A binder to the DUF6916 family protein from Pseudoalteromonas has to cover a chemically mixed surface. Short stretches of strand and loop place aliphatic and aromatic side chains among glutamates, amides and serines. Burying the nonpolar groups is generally rewarding, but each polar group taken out of water needs a new partner. Here the binder is a nanobody of 112 residues. Every structure and outcome described is computed, and none rests on a binding measurement.

Target sequence: MDILKREEIDSLINENLILIDPEGTQVELKVVEVESTILNGDEWDSFHVILEGTEAFHVPQGTYKFAHEKLGEIDMFMSPNSQTEYEIVVSRKRDA

Starting nanobody: EVQLVESGGGLVQAGGSLRLSCVASGITLSTYGLAWYRQPPGNERDWVATIKGSRIYYADSVKGRFTVSRDNAKNTLYLQMNSLEPEDTATYYCWDKLYQIWGQGTLVTVSS

In silico complex, binder last:
């Protein structure tokens, strides 16, 4: 399983990712923010990605496949913040 | 170790009120973002409410009836539930968005 790198997603701000659920349903989510979390520091590399959907659908919390030409396909855990806003938090321990 | 412990659930008649608590130990509750979810018996876990920064969001099904608040001195997140209906019956979980953890949950049963 590939881990999303911040540099890859930073270049995609204002672009759409395709979310694919286990049943094959696809929705588009726009990348609207990429920022370090307060966990980011000497021990952890940690950032969040904020995604915006529409009122036409709501995606429950879960792991989904995300697709984009520059990323390929990557599985990520996503949680809703509201009816239309979603969040992915990526945290990994830095190499010693 | 980081733990979240939900409490305050119980049996209540429709129209009643309950206040749920979520107490964190091992860390200060994240100022980054916190949420409440619920899982009705035999169903998927549904989003209920989010507090993130200065923003508070509610699912349409609870808007106007439920209120999220936090008490930083007590390291506690609250969910005040008013005008409860049988459809609110579920196990309620708090979620820390930064650490991506939730607790064991607290059961709320609303009788008609």
């Amino acid at each position: 399983m590939d881990i999303l790198k911040r540099e890859e997603i930073d270049s995609l701000i204002n672009e759409n990712l395709i979310l694919i659920d286990p049943e094959g349903t696809q929705v588009e989510l726009k990348v609207v923010e990429v920022e370090s979390t307060i966990l980011n520091g000497d021990e952890w590399d940690s950032f969040h990605v904020i995604l915006e959907g529409t009122e036409a659908f709501h995606v429950p919390q879960g792991t989904y496949k995300f697709a984009h030409e520059k990323l390929g396909e990557i599985d990520m855990f996503m949680s809703p913040n509201s009816q239309t806003e979603y969040e992915i938090v990526v945290s990994r321990k830095r190499d010693a | 170790e980081v733990q979240l412990v939900e409490s305050g659930g119980g049996l209540v008649q429709a129209g009643g009120s309950l206040r749920l608590s979520c107490v964190a130990s091992g860390i200060t509750l994240s100022t980054y973002g916190l949420a409440w979810y619920r899982q009705p018996p035999g169903n998927e876990r549904d989003w209920v409410a989010t507090i993130k920064g200065s923003r508070i969001y509610y699912a349409d099904s609870v808007k106007g009836r439920f209120t999220v608040s936090r008490d930083n001195a007590k390291n506690t997140l609250y969910l005040q539930m008013n005008s409860l209906e049988p459809e609110d019956t579920a196990t309620y979980y708090c979620w820390d968005k930064l650490y991506q953890i939730w607790g064991q949950g607290t059961l709320v049963t609303v009788s008609s």

Residues are numbered sequentially along each chain, not by an antibody scheme. In the starting model, Y32 of the nanobody's CDR1 lies against target T37, H48, E87 and V89. From CDR2, K52 forms a salt bridge with target E87, while T50 and Y57 meet the target loop around N81. In CDR3, W95 rests on target F77, K97 hydrogen bonds to the N81 loop, and L98 covers target T37 and I38. The framework takes part too, with W47 against target H58, P80, N81 and S82, and Y37 and W102 against target Q61. This design is the first running best, and each mutant is made from, and compared with, the running best of the moment. All mutations are in the nanobody.

Y32F leaves predicted affinity essentially unchanged. Phenylalanine keeps the ring against target T37, H48, E87 and V89, but lacks the hydroxyl with which tyrosine hydrogen bonds to H48 and E87. Those bonds seem to contribute little on balance, perhaps because water serves the same groups about as well. The starting design remains the running best.

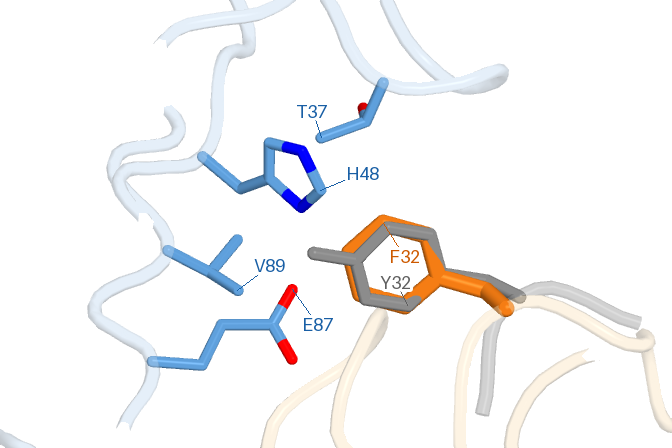
Y32F is shown with the old side chain in gray, the new one in orange, and target T37, H48, E87 and V89 in blue. Only one of the repeated predictions is pictured each time, with dashes for its possible hydrogen bonds; only those that persist from model to model count as bonds in the text.

K52I+L98P is computed to be strongly unfavorable. The model no longer places the nanobody reliably, so new contacts cannot be read. Isoleucine cannot replace the lysine's salt bridge to target E87, and proline both restricts the CDR3 backbone and offers less side chain to target T37 and I38. Either mutation could be responsible, and neither is kept.

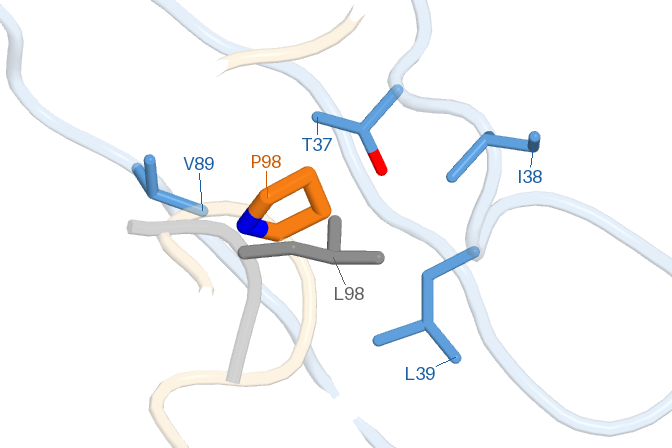
L98P is shown beside target T37, I38, L39 and V89.

With Y32L+Q100F, predicted affinity falls steeply. Leucine replaces the flat ring lying across target H48 and its neighbors, while phenylalanine adds bulk at a CDR3 position that only grazes target F77 and V89. Poor shape matching at either place is plausible, but without a dependable model of the complex the cause stays open.

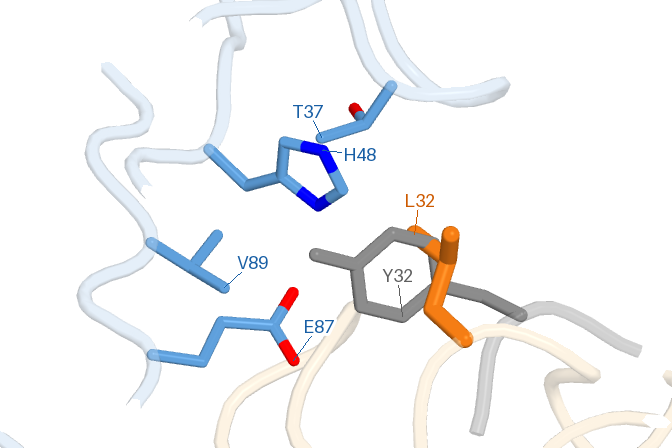
Y32L is shown among target T37, H48, E87 and V89.

T31Y+K52H is expected to hurt badly. In the running best, T31 of CDR1 has no lasting contact with the target, whereas K52 pairs with target E87. Histidine is shorter than lysine and mostly uncharged at neutral pH, so it probably cannot sustain that pairing. The mutant's position on the target is uncertain, however, and the large new tyrosine may also interfere.

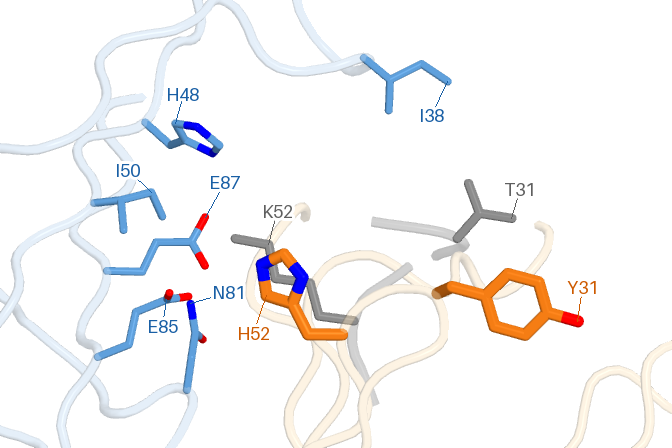
T31Y+K52H is shown with target I38, H48, I50, N81, E85 and E87.

Y32R+T50P is computed to be about neutral. Arginine gives up the tyrosine's contacts and merely brushes target I38, and proline loses the threonine's hydrogen bond to the backbone of target N81. The nanobody's lysines also change partners: K52 moves from target E87 to E85, and K97 trades its hydrogen bonds to target P80 and N81 for a salt bridge with E87. The new pairings may offset the losses. The running best does not change.

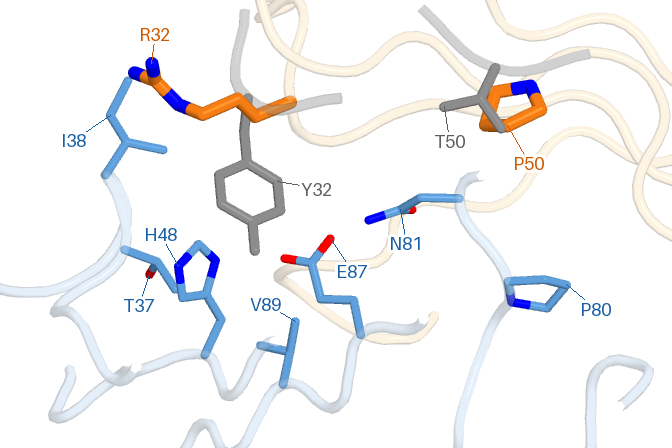
Y32R+T50P is shown with target T37, I38, H48, P80, N81 and E87.

Predicted affinity falls sharply with W95K. The CDR3 tryptophan lies against target F77, and with lysine in its place no convincing binding mode emerges. Because this mutation stands alone, the loss belongs to position 95. A flexible, charged chain is presumably a poor substitute for a broad aromatic face beside a phenyl ring.

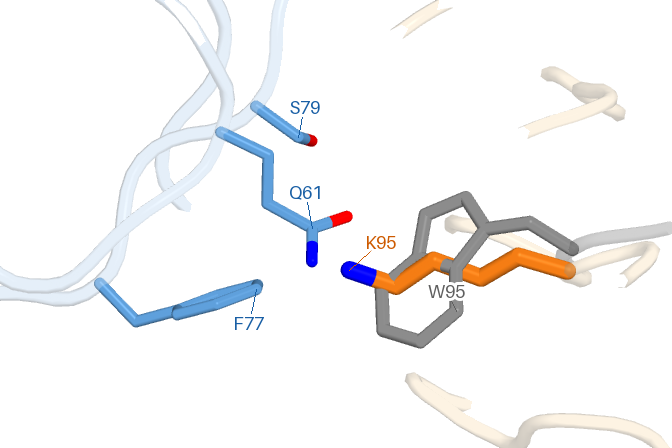
W95K is shown near target Q61, F77 and S79.

T50K is computed to be highly unfavorable. Threonine fits against target N81 and hydrogen bonds to its backbone, whereas the lysine mutant has no well-defined placement. A side chain so close to the target's main chain probably has little room to grow, and little water around it to stabilize a charge.

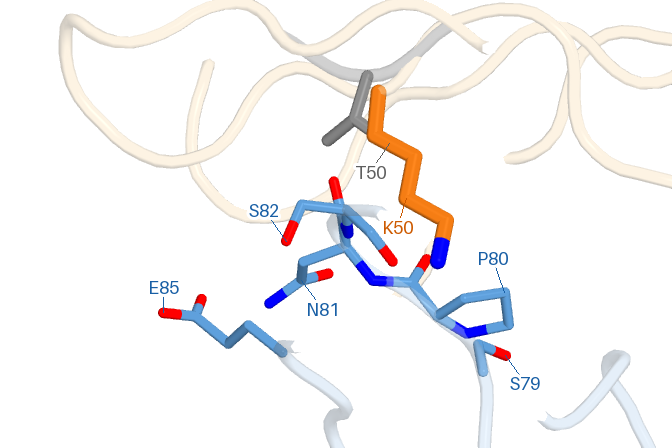
T50K, laid onto the pose of the earlier design, is shown with target S79, P80, N81, S82 and E85.

Y32S+Y57F is expected to hurt. Serine retains only a glancing contact with target E87 where tyrosine covers a broad patch. Phenylalanine at 57 still meets target N81 and S82, and nanobody L98 and Y99 gain contact with target L39. The surface lost at position 32 is the likelier cost, although the pair does not separate the two effects.

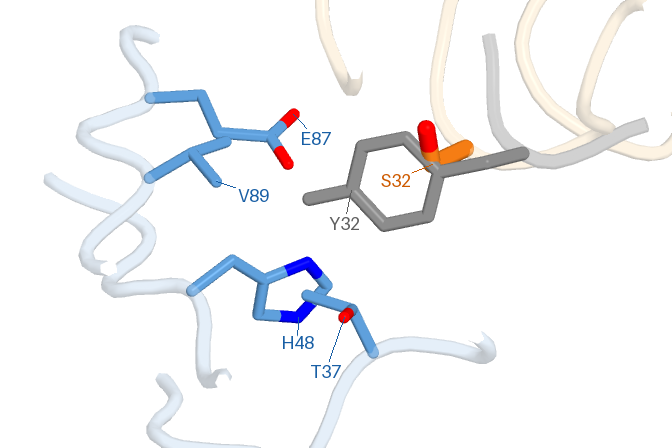
Y32S is shown against target T37, H48, E87 and V89.

For Y32T+Y57L, predicted affinity falls by a wide margin. Two aromatic rings give way to smaller, branched side chains, one facing target H48 and E87 and the other facing target N81 and S82. Thinning both parts of the interface together may be too much, but the modelled complex is too uncertain to confirm this.

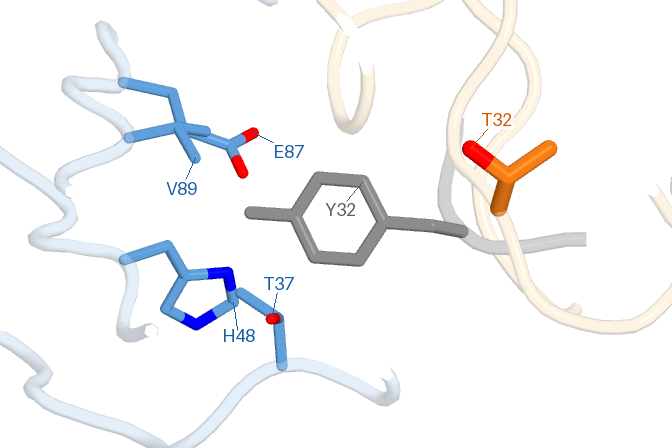
Y32T is shown with target T37, H48, E87 and V89.

Y32K+K52R is computed to be very unfavorable. Arginine preserves the charge that pairs with target E87, and lysine brings another to the same region in place of the tyrosine ring, yet the nanobody finds no settled orientation. Positive charge near a glutamate is evidently not sufficient, and reach and geometry probably matter too. The starting design is still the running best.

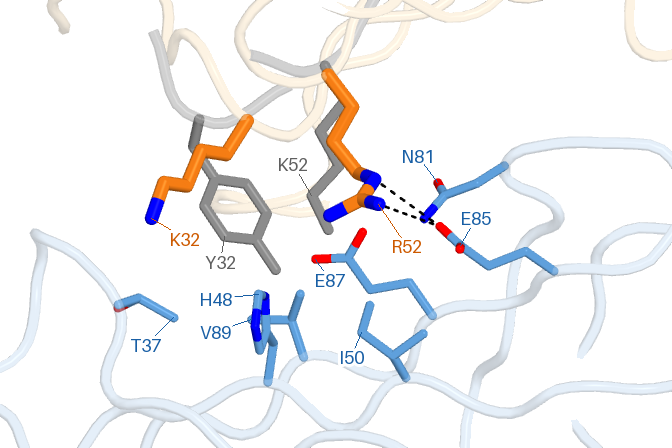
Y32K+K52R is shown with target T37, H48, N81, E85, E87 and V89.

With K97L, predicted affinity rises. This CDR3 lysine hydrogen bonds to target N81 and the backbone of P80, while leucine makes only light contact with target N81, E87 and V89. Nanobody Y32 also loses its contact with target V89, so the contacts alone do not explain the gain. One possibility is that stripping water from the lysine costs more than its hydrogen bonds repay. The K97L mutant becomes the running best.

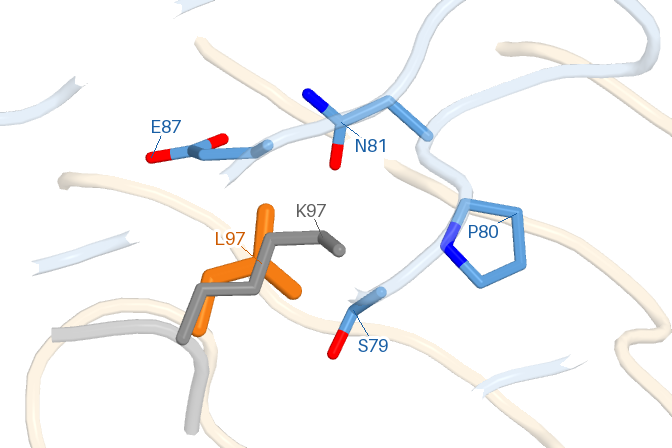
K97L is shown beside target S79, P80, N81 and E87.

Y57N+L97I is expected to help. Asparagine keeps the contact with target S82 that tyrosine makes in the running best, and isoleucine skims target N81, E87 and V89 much as leucine does. Nanobody T50 loses its hydrogen bond to the backbone of target N81. Nothing in these contacts accounts for the improvement, and neither mutation can be credited alone. Both are carried forward in the new running best.

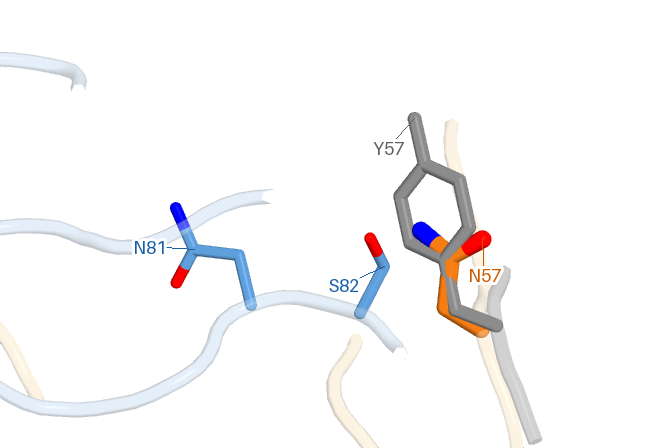
Y57N is shown next to target N81 and S82.

N57K+L98V makes predicted affinity fall a long way. Lysine still touches target S82, but L98, which now spans target T37, I38 and L39, becomes a valine that misses L39. Elsewhere, nanobody Y32 no longer rests against target E87, nor nanobody W47 against target H58. The shorter side chain may loosen the fit more widely, though the added charge could also contribute.

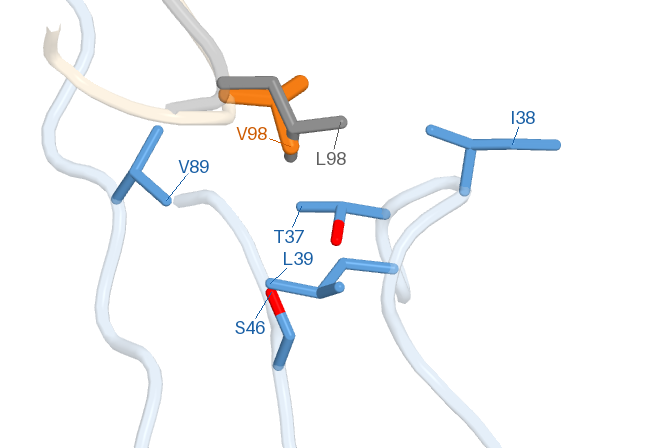
L98V is shown with target T37, I38, L39, S46 and V89.

T50R is expected to hurt severely. Threonine still sits against target N81 in the running best, and arginine leaves the model without a trustworthy arrangement of the two proteins. The hydrogen bond to the target backbone is already absent, so its loss cannot be the explanation. As with T50K, excess length or buried charge is more likely.

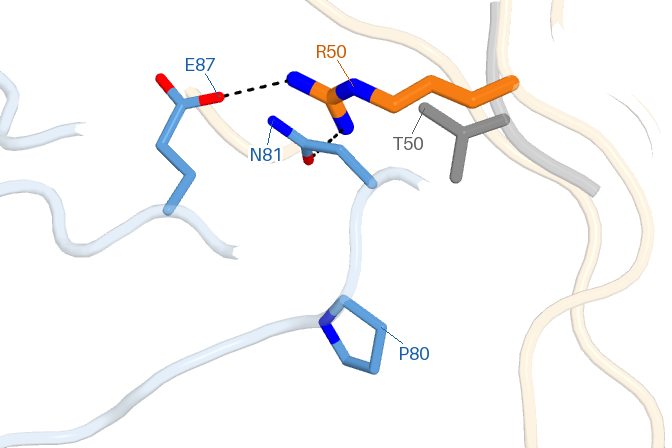
T50R is shown near target P80, N81 and E87.

K52Q+L98I is computed to be strongly unfavorable. Glutamine hydrogen bonds to target N81 and E87 but cannot form the salt bridge. Isoleucine, though the same size as leucine, branches closer to the backbone and keeps target T37 while losing I38 and L39. Nanobody Y32 also parts from target T37 and H48. Both lost charge pairing and poorer nonpolar coverage may contribute, and the pair is not retained.

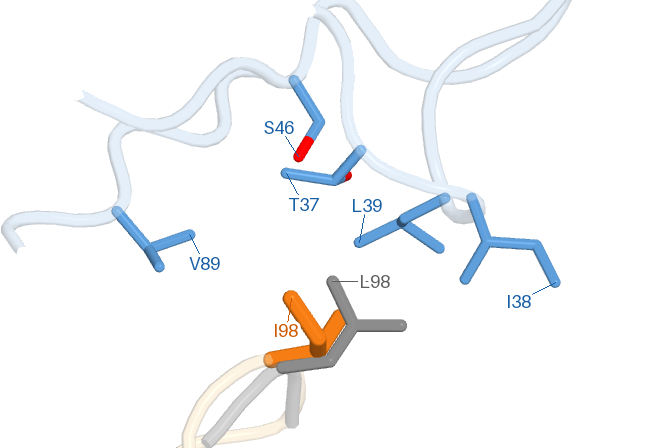
L98I is shown among target T37, I38, L39, S46 and V89.

Y32R+Y99L is computed to be favorable. Arginine abandons the tyrosine's contacts with target T37, H48 and E87 and just reaches I38. In CDR3, leucine loses the faint contact of Y99 with target L39. The visible gain lies elsewhere, as nanobody Q100 settles against target F77, which suggests an indirect benefit through the seating of CDR3. Y32R is never tested alone, so its share is unknown. This mutant becomes the running best.

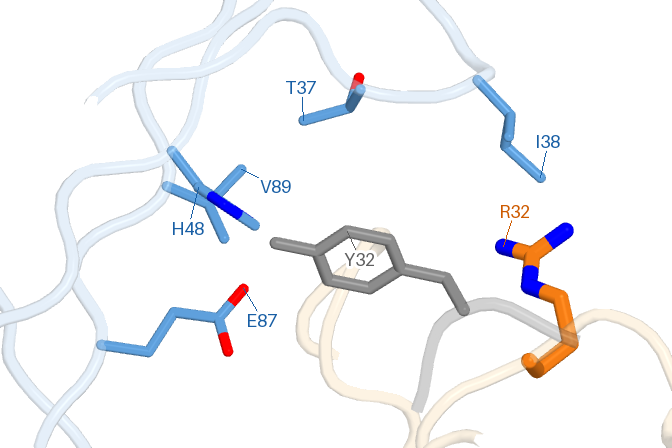
Y32R is shown with target T37, I38, H48, E87 and V89.

Predicted affinity falls steeply with T50Q. Glutamine keeps the contact with target N81 and adds a hydrogen bond to it, and nanobody W95 gains contact with target Q61, so the contacts give no reason for the loss. Since glutamine is neutral, charge cannot be the whole problem at position 50. Length is the feature it shares with lysine and arginine, whereas compact proline is tolerated in Y32R+T50P.

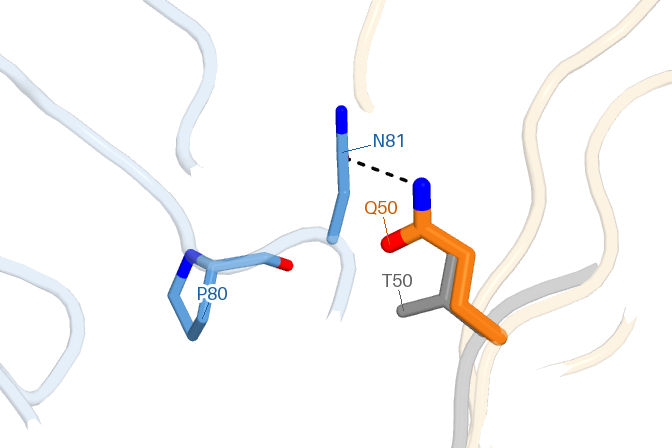
T50Q is shown beside target P80 and N81.

T31S+I97D is expected to hurt. Serine loses only the threonine's slight touch on target I38. I97, however, lies against target E87 in the running best, and aspartate puts a negative charge close to that carboxylate. Repulsion is the more probable cause, although the mutations are not tested separately. Neither is carried forward.

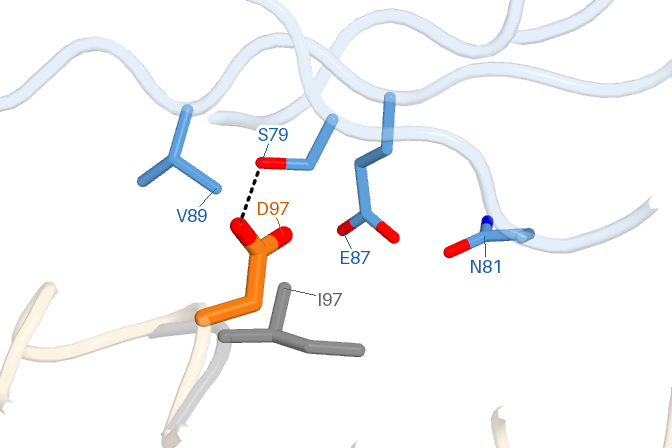
I97D is shown with target S79, N81, E87 and V89.

The best design overall is Y32R+Y57N+K97I+Y99L relative to the start. Its predicted affinity is far higher than that of the starting nanobody, and its interface is modelled with confidence.

Final nanobody: EVQLVESGGGLVQAGGSLRLSCVASGITLSTRGLAWYRQPPGNERDWVATIKGSRINYADSVKGRFTVSRDNAKNTLYLQMNSLEPEDTATYYCWDILLQIWGQGTLVTVSS

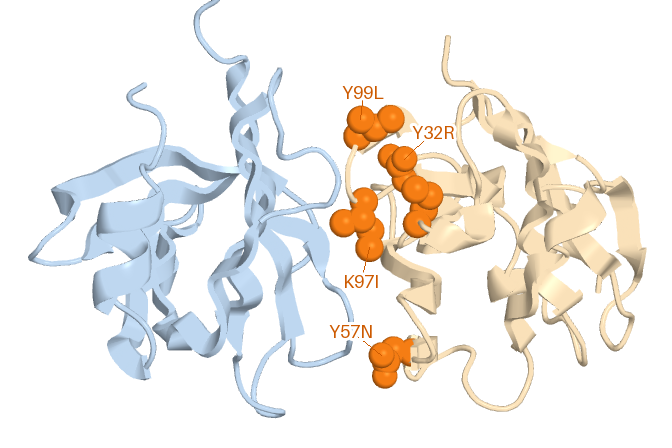
The whole final complex is shown with the target in pale blue, the nanobody in pale orange, and the side chains that differ from the start as orange spheres.

The predictions favor a binder that covers this target's nonpolar patches with closely matched shapes: tryptophan at 95 against target F77, joined by Q100, and leucine at 98 across target T37, I38 and L39. They also favor lysine at 52 opposite target E87, accompanied in the final model by a salt bridge from nanobody R55 to target E85. Every mutant that alters K52 or L98 fares much worse, although each carries a second mutation. The framework completes the interface, with W47 on target H58 and P80 to S82, Y37 and W102 on target Q61, and D60 on target Q83, but no mutant tests these positions.

Near the target's N81 loop, the predictions prefer a compact residue such as threonine at binder position 50 and an uncharged aliphatic residue at 97, and they accept asparagine at 57. Position 32 needs no hydroxyl and can take arginine in suitable company, while the pairs containing leucine, serine, threonine or lysine there all lose ground. The changes to avoid are long side chains at 50, lysine at 95 and, probably, an acid at 97 beside target E87. On this surface, fit and the placement of charge appear to matter more to predicted affinity than added hydrogen bonds.